Student: What is the starting design, and how does it sit on its target?

Tutor: It is a nanobody against PTS sugar transporter subunit IIB from Erysipelothrix sp.

Target: MIKILCACASGAGSSLLMEMATKKALKSLGVSDSDMKVDHCPLGEAKGQYKQYDALLVGKNFADGSDFVKIAESGFPVLGIRNMMSKDEIAAAIDASGILK

Starting binder: QVQLQESGGGLVQAGDSLRLSCAASGRISSNYTMGWFRQAPGKEREFVAGIVWGRGYTHYADFVKGRFTISRDNVKNTVYLQMNSLKPEDTAVYYCAASRLIVAKLDEDYVDYWGQGTQVTVSS

A model of the two together, with the target as the first chain:
């Protein structure tokens, strides 16, 4: 089971699109629907939830926040994404992180 | 605080090879993305190559076309750029760069630390 948390700034619309893109990215990397869990949360809640997951995805505009910098420096995979609707960018970042190996 | 020190620049002839080095001082975690940018006179600084420190995942600008190779040495805390088949249009100041995040497409907006730059000049 691969578990991804998407940290987003606002409401359900963009969060849903980001989850869909992340699920497509995992599928393109060979992860079946039954072997993935993709959730989202508000930016301020990520620090209390991220340990339940294998990686944290955050949009480039928010990646400089002190919470995300601290999480990354602890060694937990924090992936910076420019286009949160790009399955290709998200797939490349997941591959670069090494969480599937 | 990470400090980046480039070396290995110089004057070479077209077709030559050159290897740039970037020594990092301070802690480099597996989550850093390191890379190289360049700026020719009168032009904007542009991405050349990037590498994720922990996994060694690499990414290149399209103009590289297999001529340049980025690598790193965990023991020496050093990133390299091997530049082969150099052309006069490769003449630029080359900058080492580091981001504290895993990114597959490094750009200036992600860069947290910059080196001072090293000049590469390719004569015809």
């Amino acid at each position: 089971m691969i578990k991804i948390l998407c940290a987003c700034a606002s409401g359900a619309g963009s969060s849903l699109l980001m989850e869909m893109a992340t699920k497509k990215a995992l599928k393109s990397l060979g992860v079946s629907d039954s072997d993935m869990k993709v959730d989202h949360c508000p930016l301020g809640e990520a620090k209390g939830q991220y340990k339940q997951y294998d990686a944290l995805l955050v949009g480039k505009n928010f990646a400089d926040g002190s919470d995300f910098v601290k999480i990354a420096e602890s060694g937990f995979p924090v992936l910076g994404i420019r286009n949160m609707m790009s399955k290709d960018e998200i797939a490349a970042a997941i591959d670069a992180s090494g969480i599937l190996k | 605080q990470v400090q980046l020190q480039e070396s290995g620049g110089g004057l070479v002839q077209a077709g030559d090879s050159l290897r740039l080095s970037c020594a990092a001082s301070g802690r480099i975690s597996s989550n850093y993305t390191m890379g190289w940018f360049r700026q020719a006179p009168g032009k904007e600084r542009e991405f050349v190559a990037g590498i994720v420190w922990g996994r060694g995942y690499t990414h290149y600008a399209d103009f590289v076309k297999g001529r340049f190779t980025i690598s790193r040495d965990n023991v020496k805390n050093t990133v390299y750029l091997q530049m082969n088949s150099l052309k006069p249009e490769d003449t630029a100041v080359y900058y080492c760069a580091a981001s504290r995040l895993i990114v597959a497409k490094l750009d200036e907006d992600y860069v947290d630390y910059w080196g001072q730059g090293t000049q590469v000049t390719v004569s015809s």

Every structure and outcome here is a computed prediction, with no binding measurements behind it. Numbering runs sequentially along each chain, without an antibody scheme.

The binder's CDR3 lies along a target strand, with Ile102 making backbone hydrogen bonds to the target's Val78 and Gly80. Further along, binder Asp107 and Asp109 form salt bridges with target Arg82, and Asp109 also with Lys60. CDR1 meets the target's backbone at Ala72 and Phe76, while CDR2 rests against the target helix around Ala96.

Student: Is predicted binding diminished in the I102V mutant?

Tutor: No, it is enhanced, and this becomes the running best. Valine, one carbon smaller, keeps the backbone bonds and still nestles against target Leu79, Ala96 and Ser97. It gives up target Pro77, which binder Asn31 now touches, and binder Arg55 gains a salt bridge to target Asp95. The smaller side chain may let the neighbouring loops settle better.

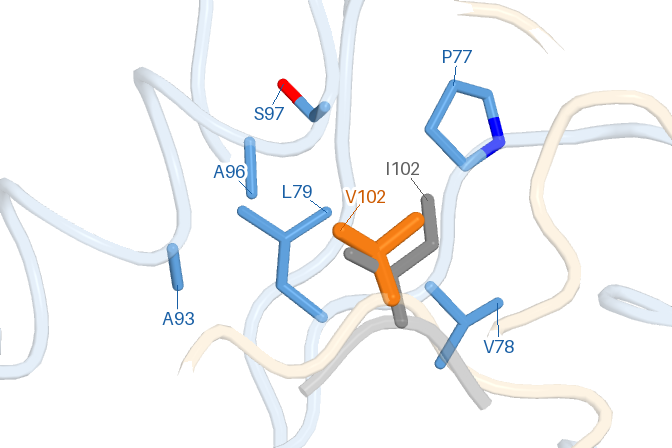
I102V near target Pro77, Leu79, Ala96 and Ser97, with the old side chain gray, the new one orange and target residues blue. Only one of the repeated predictions is pictured each time, with dashes for its possible hydrogen bonds; the text goes by what most predictions agree on, which may be fewer bonds.

Student: Is the predicted effect of D109E on affinity positive, negative or null?

Tutor: About null, so it isn't kept. The longer acid in CDR3 loses the salt bridges to target Lys60 and Arg82, but still touches Lys60 and hydrogen-bonds to the backbone of Asn61. Those bridges seem dispensable.

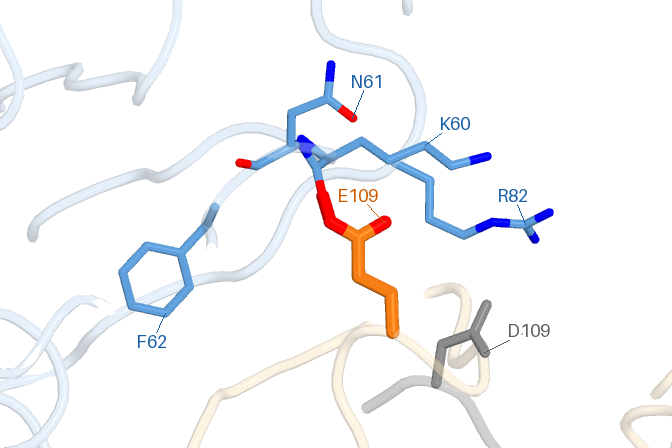
D109E beside target Lys60, Asn61 and Arg82.

Student: Does V103S reduce the binder's modelled hold on the target?

Tutor: Yes, greatly. Binder Val103 lies against target Gly80, and with serine there is no reliable placement of the binder. Valine favors an extended backbone and can cover the surface a glycine leaves bare; small, polar serine probably does both less well.

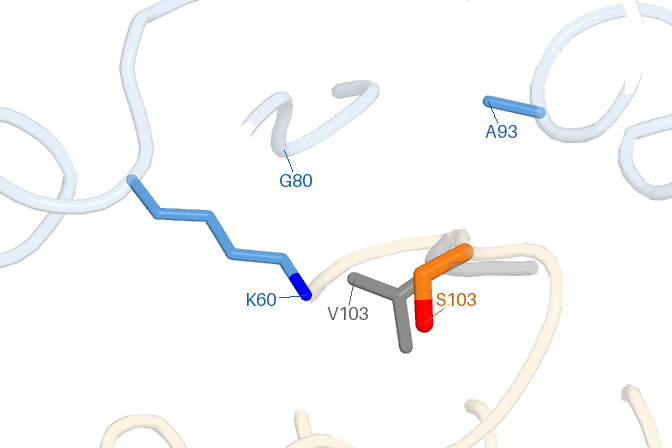
V103S with target Lys60, Gly80 and Ala93.

Student: Should I expect V52P to leave binding intact, or change it?

Tutor: Expect it to be much worse. Both residues at this CDR2 position only graze target Ala96, so direct contact explains little. Proline may distort the loop: binder Arg55 loses its hydrogen bond to target Asp95's backbone, and binder Asn31 changes partners.

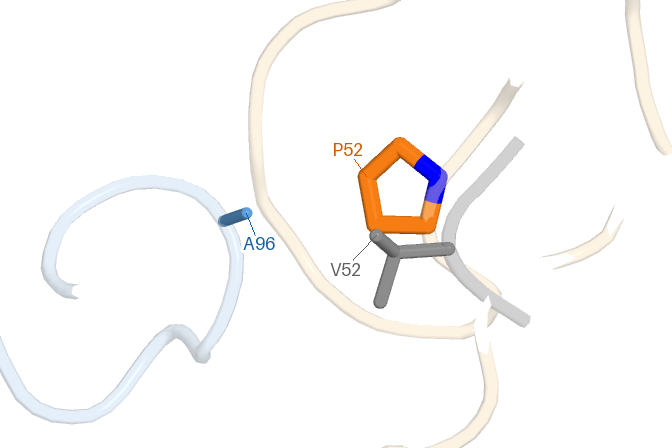
V52P next to target Ala96.

Student: Is predicted binding diminished with V52Y instead?

Tutor: Yes, though less severely. Tyrosine makes fuller contact with target Ala96, yet binder Asn31 again leaves target Gly75 and Pro77, and Arg55 loses the same backbone bond. Compact valine may support these loops better than either replacement.

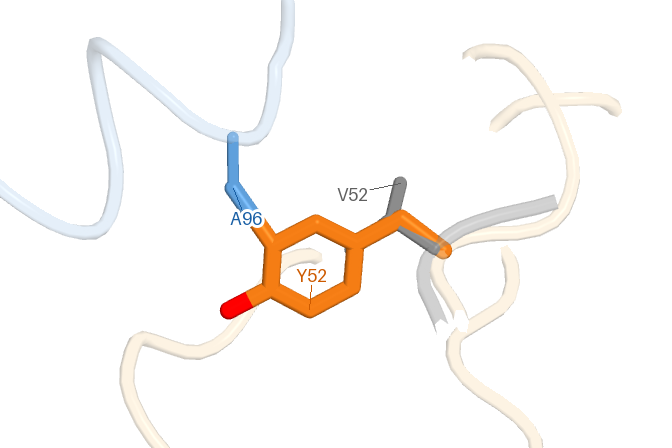
V52Y next to target Ala96.

Student: What sign does the predicted effect of R100G take?

Tutor: Essentially neither, and arginine stays. In the running best, this CDR3 residue touches target Val69 and forms a salt bridge with Glu73; glycine merely brushes Ala72. An exposed bridge may earn little once the cost of restraining a long, flexible side chain is paid.

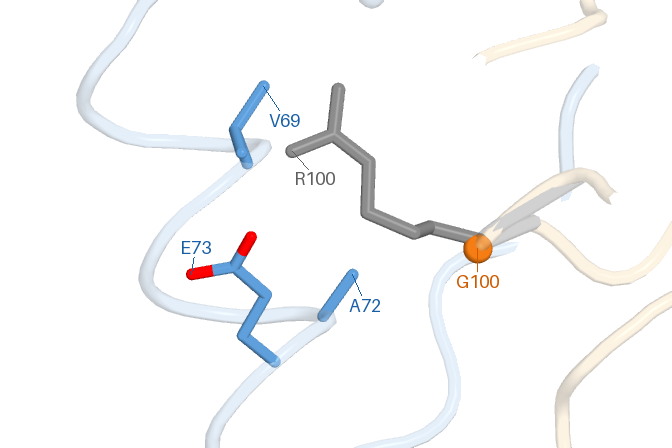
R100G near target Val69, Ala72 and Glu73.

Student: Does N31I loosen the modelled hold?

Tutor: Yes, sharply. Asn31 in CDR1 hydrogen-bonds to the backbone of target Gly75 and touches Pro77. Isoleucine's side chain cannot make that bond and finds no lasting contact. Binder Tyr32 takes over the Gly75 bond, apparently without making up the loss.

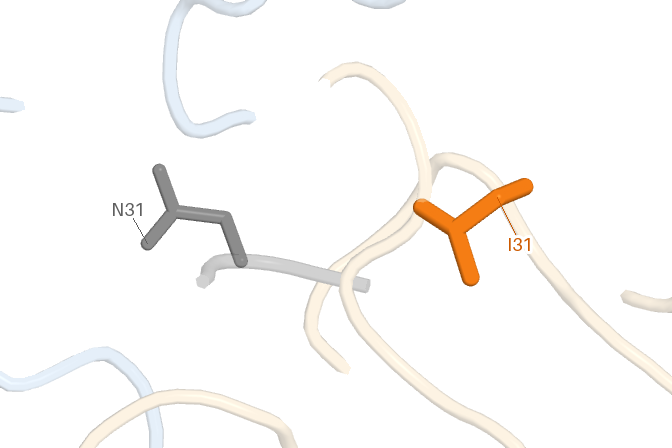
N31I, with the old binder laid onto the new pose and no target residue near enough to draw.

Student: Should I expect binding to survive Y57N intact?

Tutor: No, it is predicted to weaken. Tyr57 in CDR2 rests on target Asp95 and Ala96, whereas asparagine reaches only Ala96. A broad ring probably covers this helix surface better than a short amide.

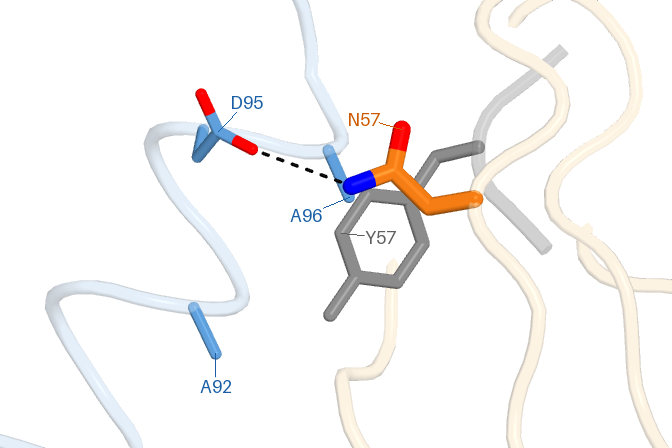
Y57N against target Ala92, Asp95 and Ala96.

Student: Is predicted binding diminished in the D109P mutant?

Tutor: No, it is about the same, and aspartate stays. Proline gives up the bridges to target Lys60 and Arg82 and makes no persistent contact, while binder Ser29 and Asn31 gain contacts near target Ala72 and Glu73. As with glutamate, losing those bridges seems affordable.

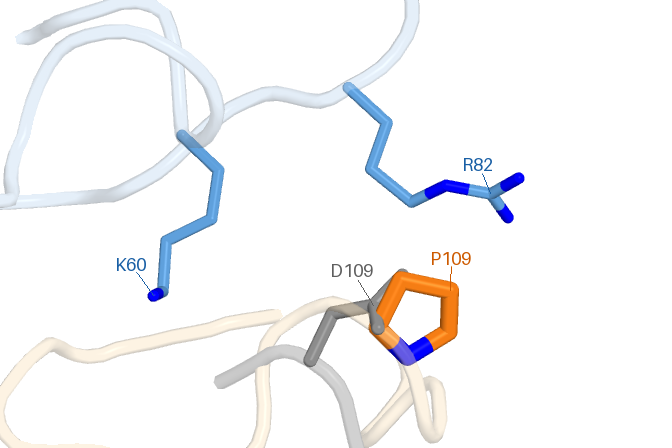
D109P with target Lys60 and Arg82.

Student: Is Y110F predicted to be positive, negative or null for affinity?

Tutor: Positive, and it joins I102V in the running best. Removing this CDR3 hydroxyl costs hydrogen bonds to the backbone of target Gly80 and Arg82. But the ring, still against Lys60 and Gly80, now also lies against Ala63, Ile81 and Arg82, and binder Asp107 gains a bridge to target Lys60. Closer nonpolar packing apparently outweighs the lost bonds.

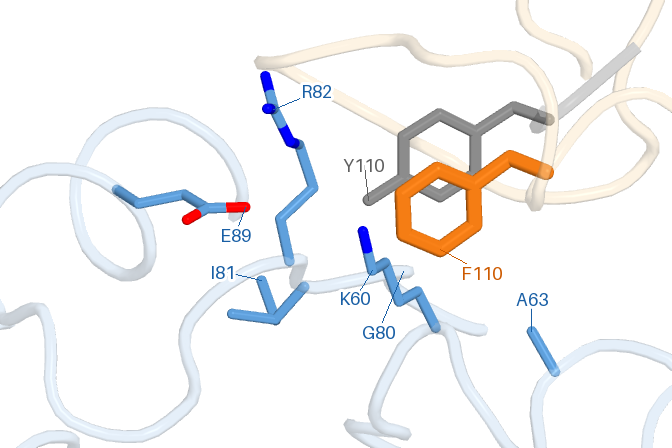
Y110F among target Lys60, Ala63, Gly80, Ile81 and Arg82.

Student: Does L101V reduce the modelled hold?

Tutor: No, it is much the same, so leucine remains. Either side chain at this CDR3 position touches target Val78. CDR1 rearranges its hydrogen bonds, but the smaller hydrophobic residue seems sufficient.

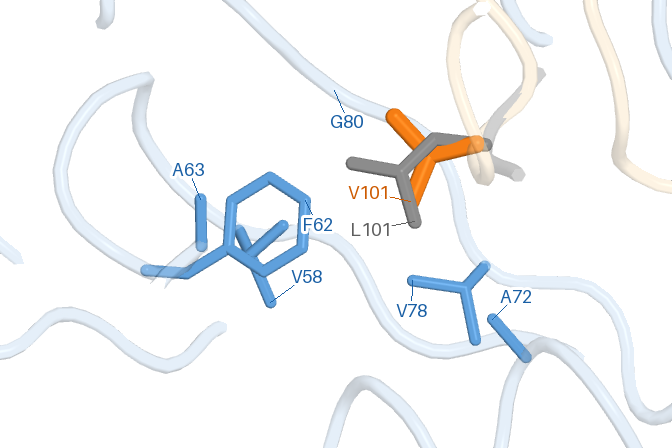
L101V near target Val58, Phe62, Ala63 and Val78.

Student: Should I expect R100P to leave binding as it is, or change it?

Tutor: Expect a change for the better, and it is carried forward. Proline trades arginine's Val69 contact and Glu73 salt bridge for a seat against target Ala72 and Glu73. Binder Tyr32 and Tyr113 now hydrogen-bond to that glutamate. Since glycine brought no gain, removing arginine is not enough; proline's compact ring or stiffer backbone probably helps.

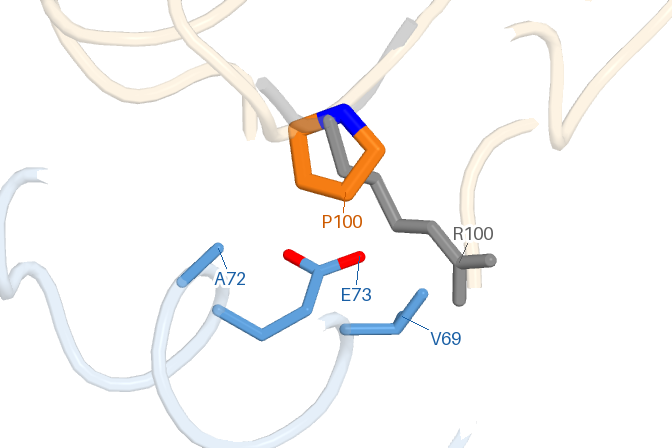
R100P near target Val69, Ala72 and Glu73.

Student: Is predicted binding diminished by K105S?

Tutor: No, it is about level, and the change isn't kept. Like lysine, serine at this CDR3 position touches target Arg82 and Glu89, and it adds a hydrogen bond to Arg82. Neither length nor positive charge seems essential here.

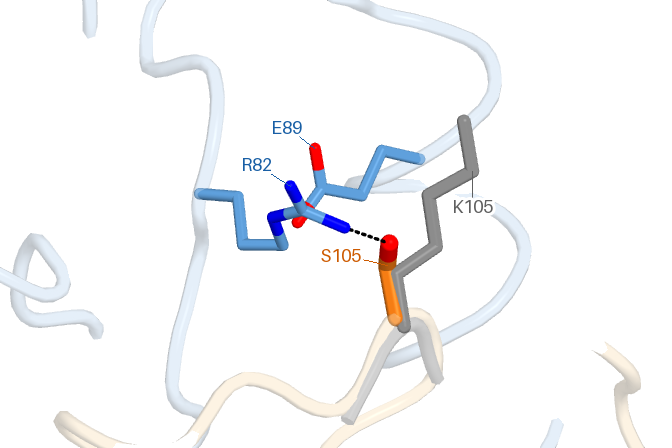
K105S with target Arg82 and Glu89.

Student: Which way does F110Q move predicted affinity, if at all?

Tutor: Downward. Glutamine only skims target Lys60, Gly80, Ile81 and Arg82, where phenylalanine sits snugly, and binder Asp109 loses its bridge to Lys60. A flexible, polar side chain seems a poor substitute for the flat ring.

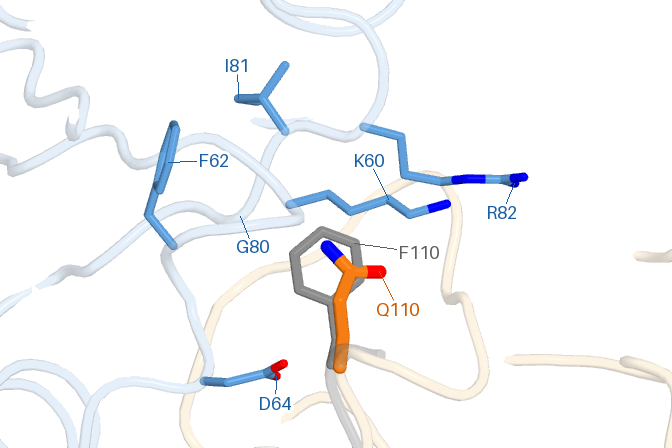
F110Q among target Lys60, Gly80, Ile81 and Arg82.

Student: Does F110W weaken the modelled hold?

Tutor: No, it is about equal, so phenylalanine stays. Tryptophan keeps target Lys60, Gly80 and Ile81, exchanging Arg82 for Val58 and Gly59. The site appears to accept a larger aromatic without rewarding it.

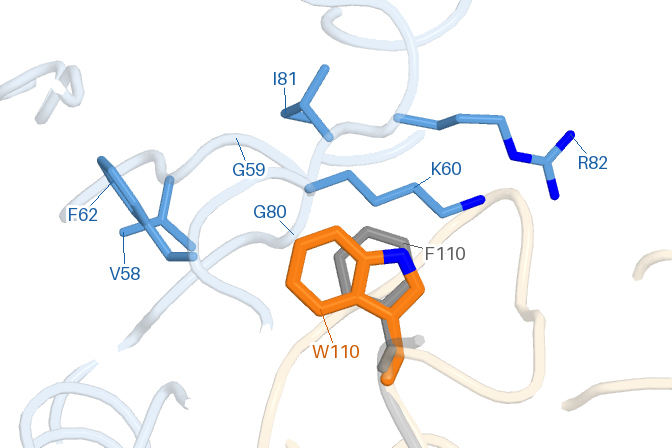
F110W among target Val58, Gly59, Lys60, Gly80 and Ile81.

Student: Should I expect F110P to leave binding intact?

Tutor: No, expect it to worsen. Of phenylalanine's target partners, proline retains just Lys60, leaving Gly80, Ile81 and Arg82. Being nonpolar is apparently insufficient without an aromatic ring's reach.

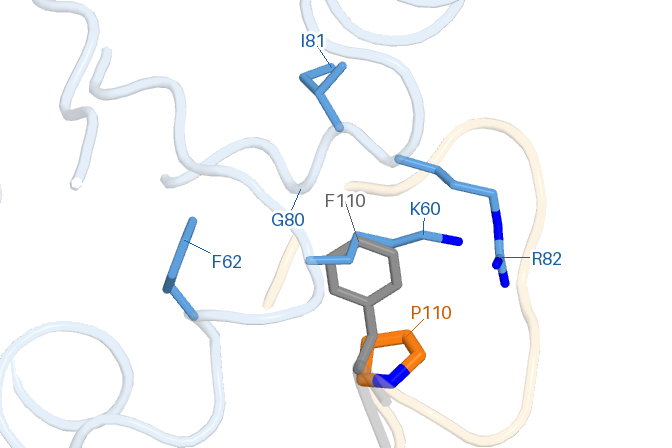
F110P with target Lys60, Gly80, Ile81 and Arg82.

Student: Is predicted binding diminished in the V102L mutant?

Tutor: Yes, severely, and the binder shifts position. Leucine leaves target Leu79, Ala96 and Ser97 for Ala63, and loses the backbone bond to Gly80 while keeping the one to Val78. Isoleucine is the same size and keeps both, so shape is the likely cause: valine and isoleucine branch next to the backbone, which suits strand pairing.

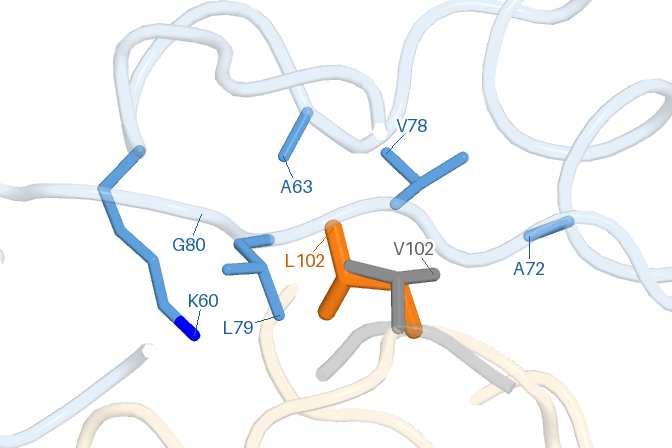
V102L near target Ala63, Val78, Leu79 and Gly80, with the old binder laid onto the new pose.

Student: Is the predicted effect of A104K positive, negative or null?

Tutor: Strongly negative, with no trustworthy bound arrangement emerging. Ala104 in CDR3 fits against the target helix at Ala92 and Ala93. There is probably no room for a long, charged side chain, even with target Glu89 nearby.

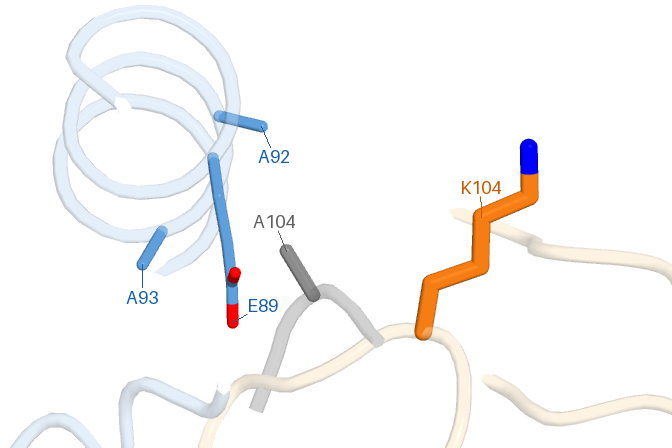
A104K near target Glu89, Ala92 and Ala93, with the mutant laid onto the earlier design's pose.

Student: Which design comes out best overall?

Tutor: The one carrying R100P/I102V/Y110F. It is predicted to bind far better than the start, and its interface is modelled with confidence.

Final binder: QVQLQESGGGLVQAGDSLRLSCAASGRISSNYTMGWFRQAPGKEREFVAGIVWGRGYTHYADFVKGRFTISRDNVKNTVYLQMNSLKPEDTAVYYCAASPLVVAKLDEDFVDYWGQGTQVTVSS

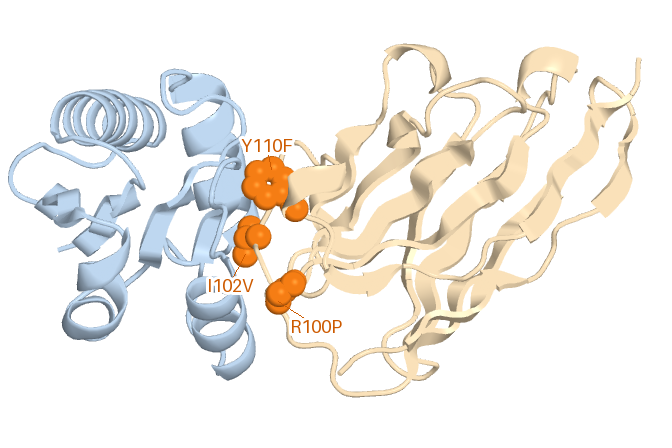
The final complex, with the target pale blue, the binder pale orange and side chains that differ from the start as orange spheres.

Student: So what does this target want from a binder?

Tutor: The predictions favor a CDR3 that pairs its backbone with target Val78 and Gly80, using valine at binder positions 102 and 103 and a small alanine at 104 against the helix. At binder position 110 they favor phenylalanine or tryptophan, spread over target Lys60, Gly80 and Ile81. At 100 they favor proline, with nearby binder tyrosines bonding to target Glu73.

In the other loops, they favor Asn31 for hydrogen bonding to the target's backbone, with compact Val52 and aromatic Tyr57 beside target Ala96. Binder positions 101, 105 and 109 tolerate the replacements tried, and the salt bridges from 100 and 109 appear expendable.

They disfavor leucine at 102, serine at 103, lysine at 104, glutamine or proline at 110, isoleucine at 31, proline or tyrosine at 52, and asparagine at 57. Above all, they favor side chains shaped to keep CDR3 seated along the target's strand.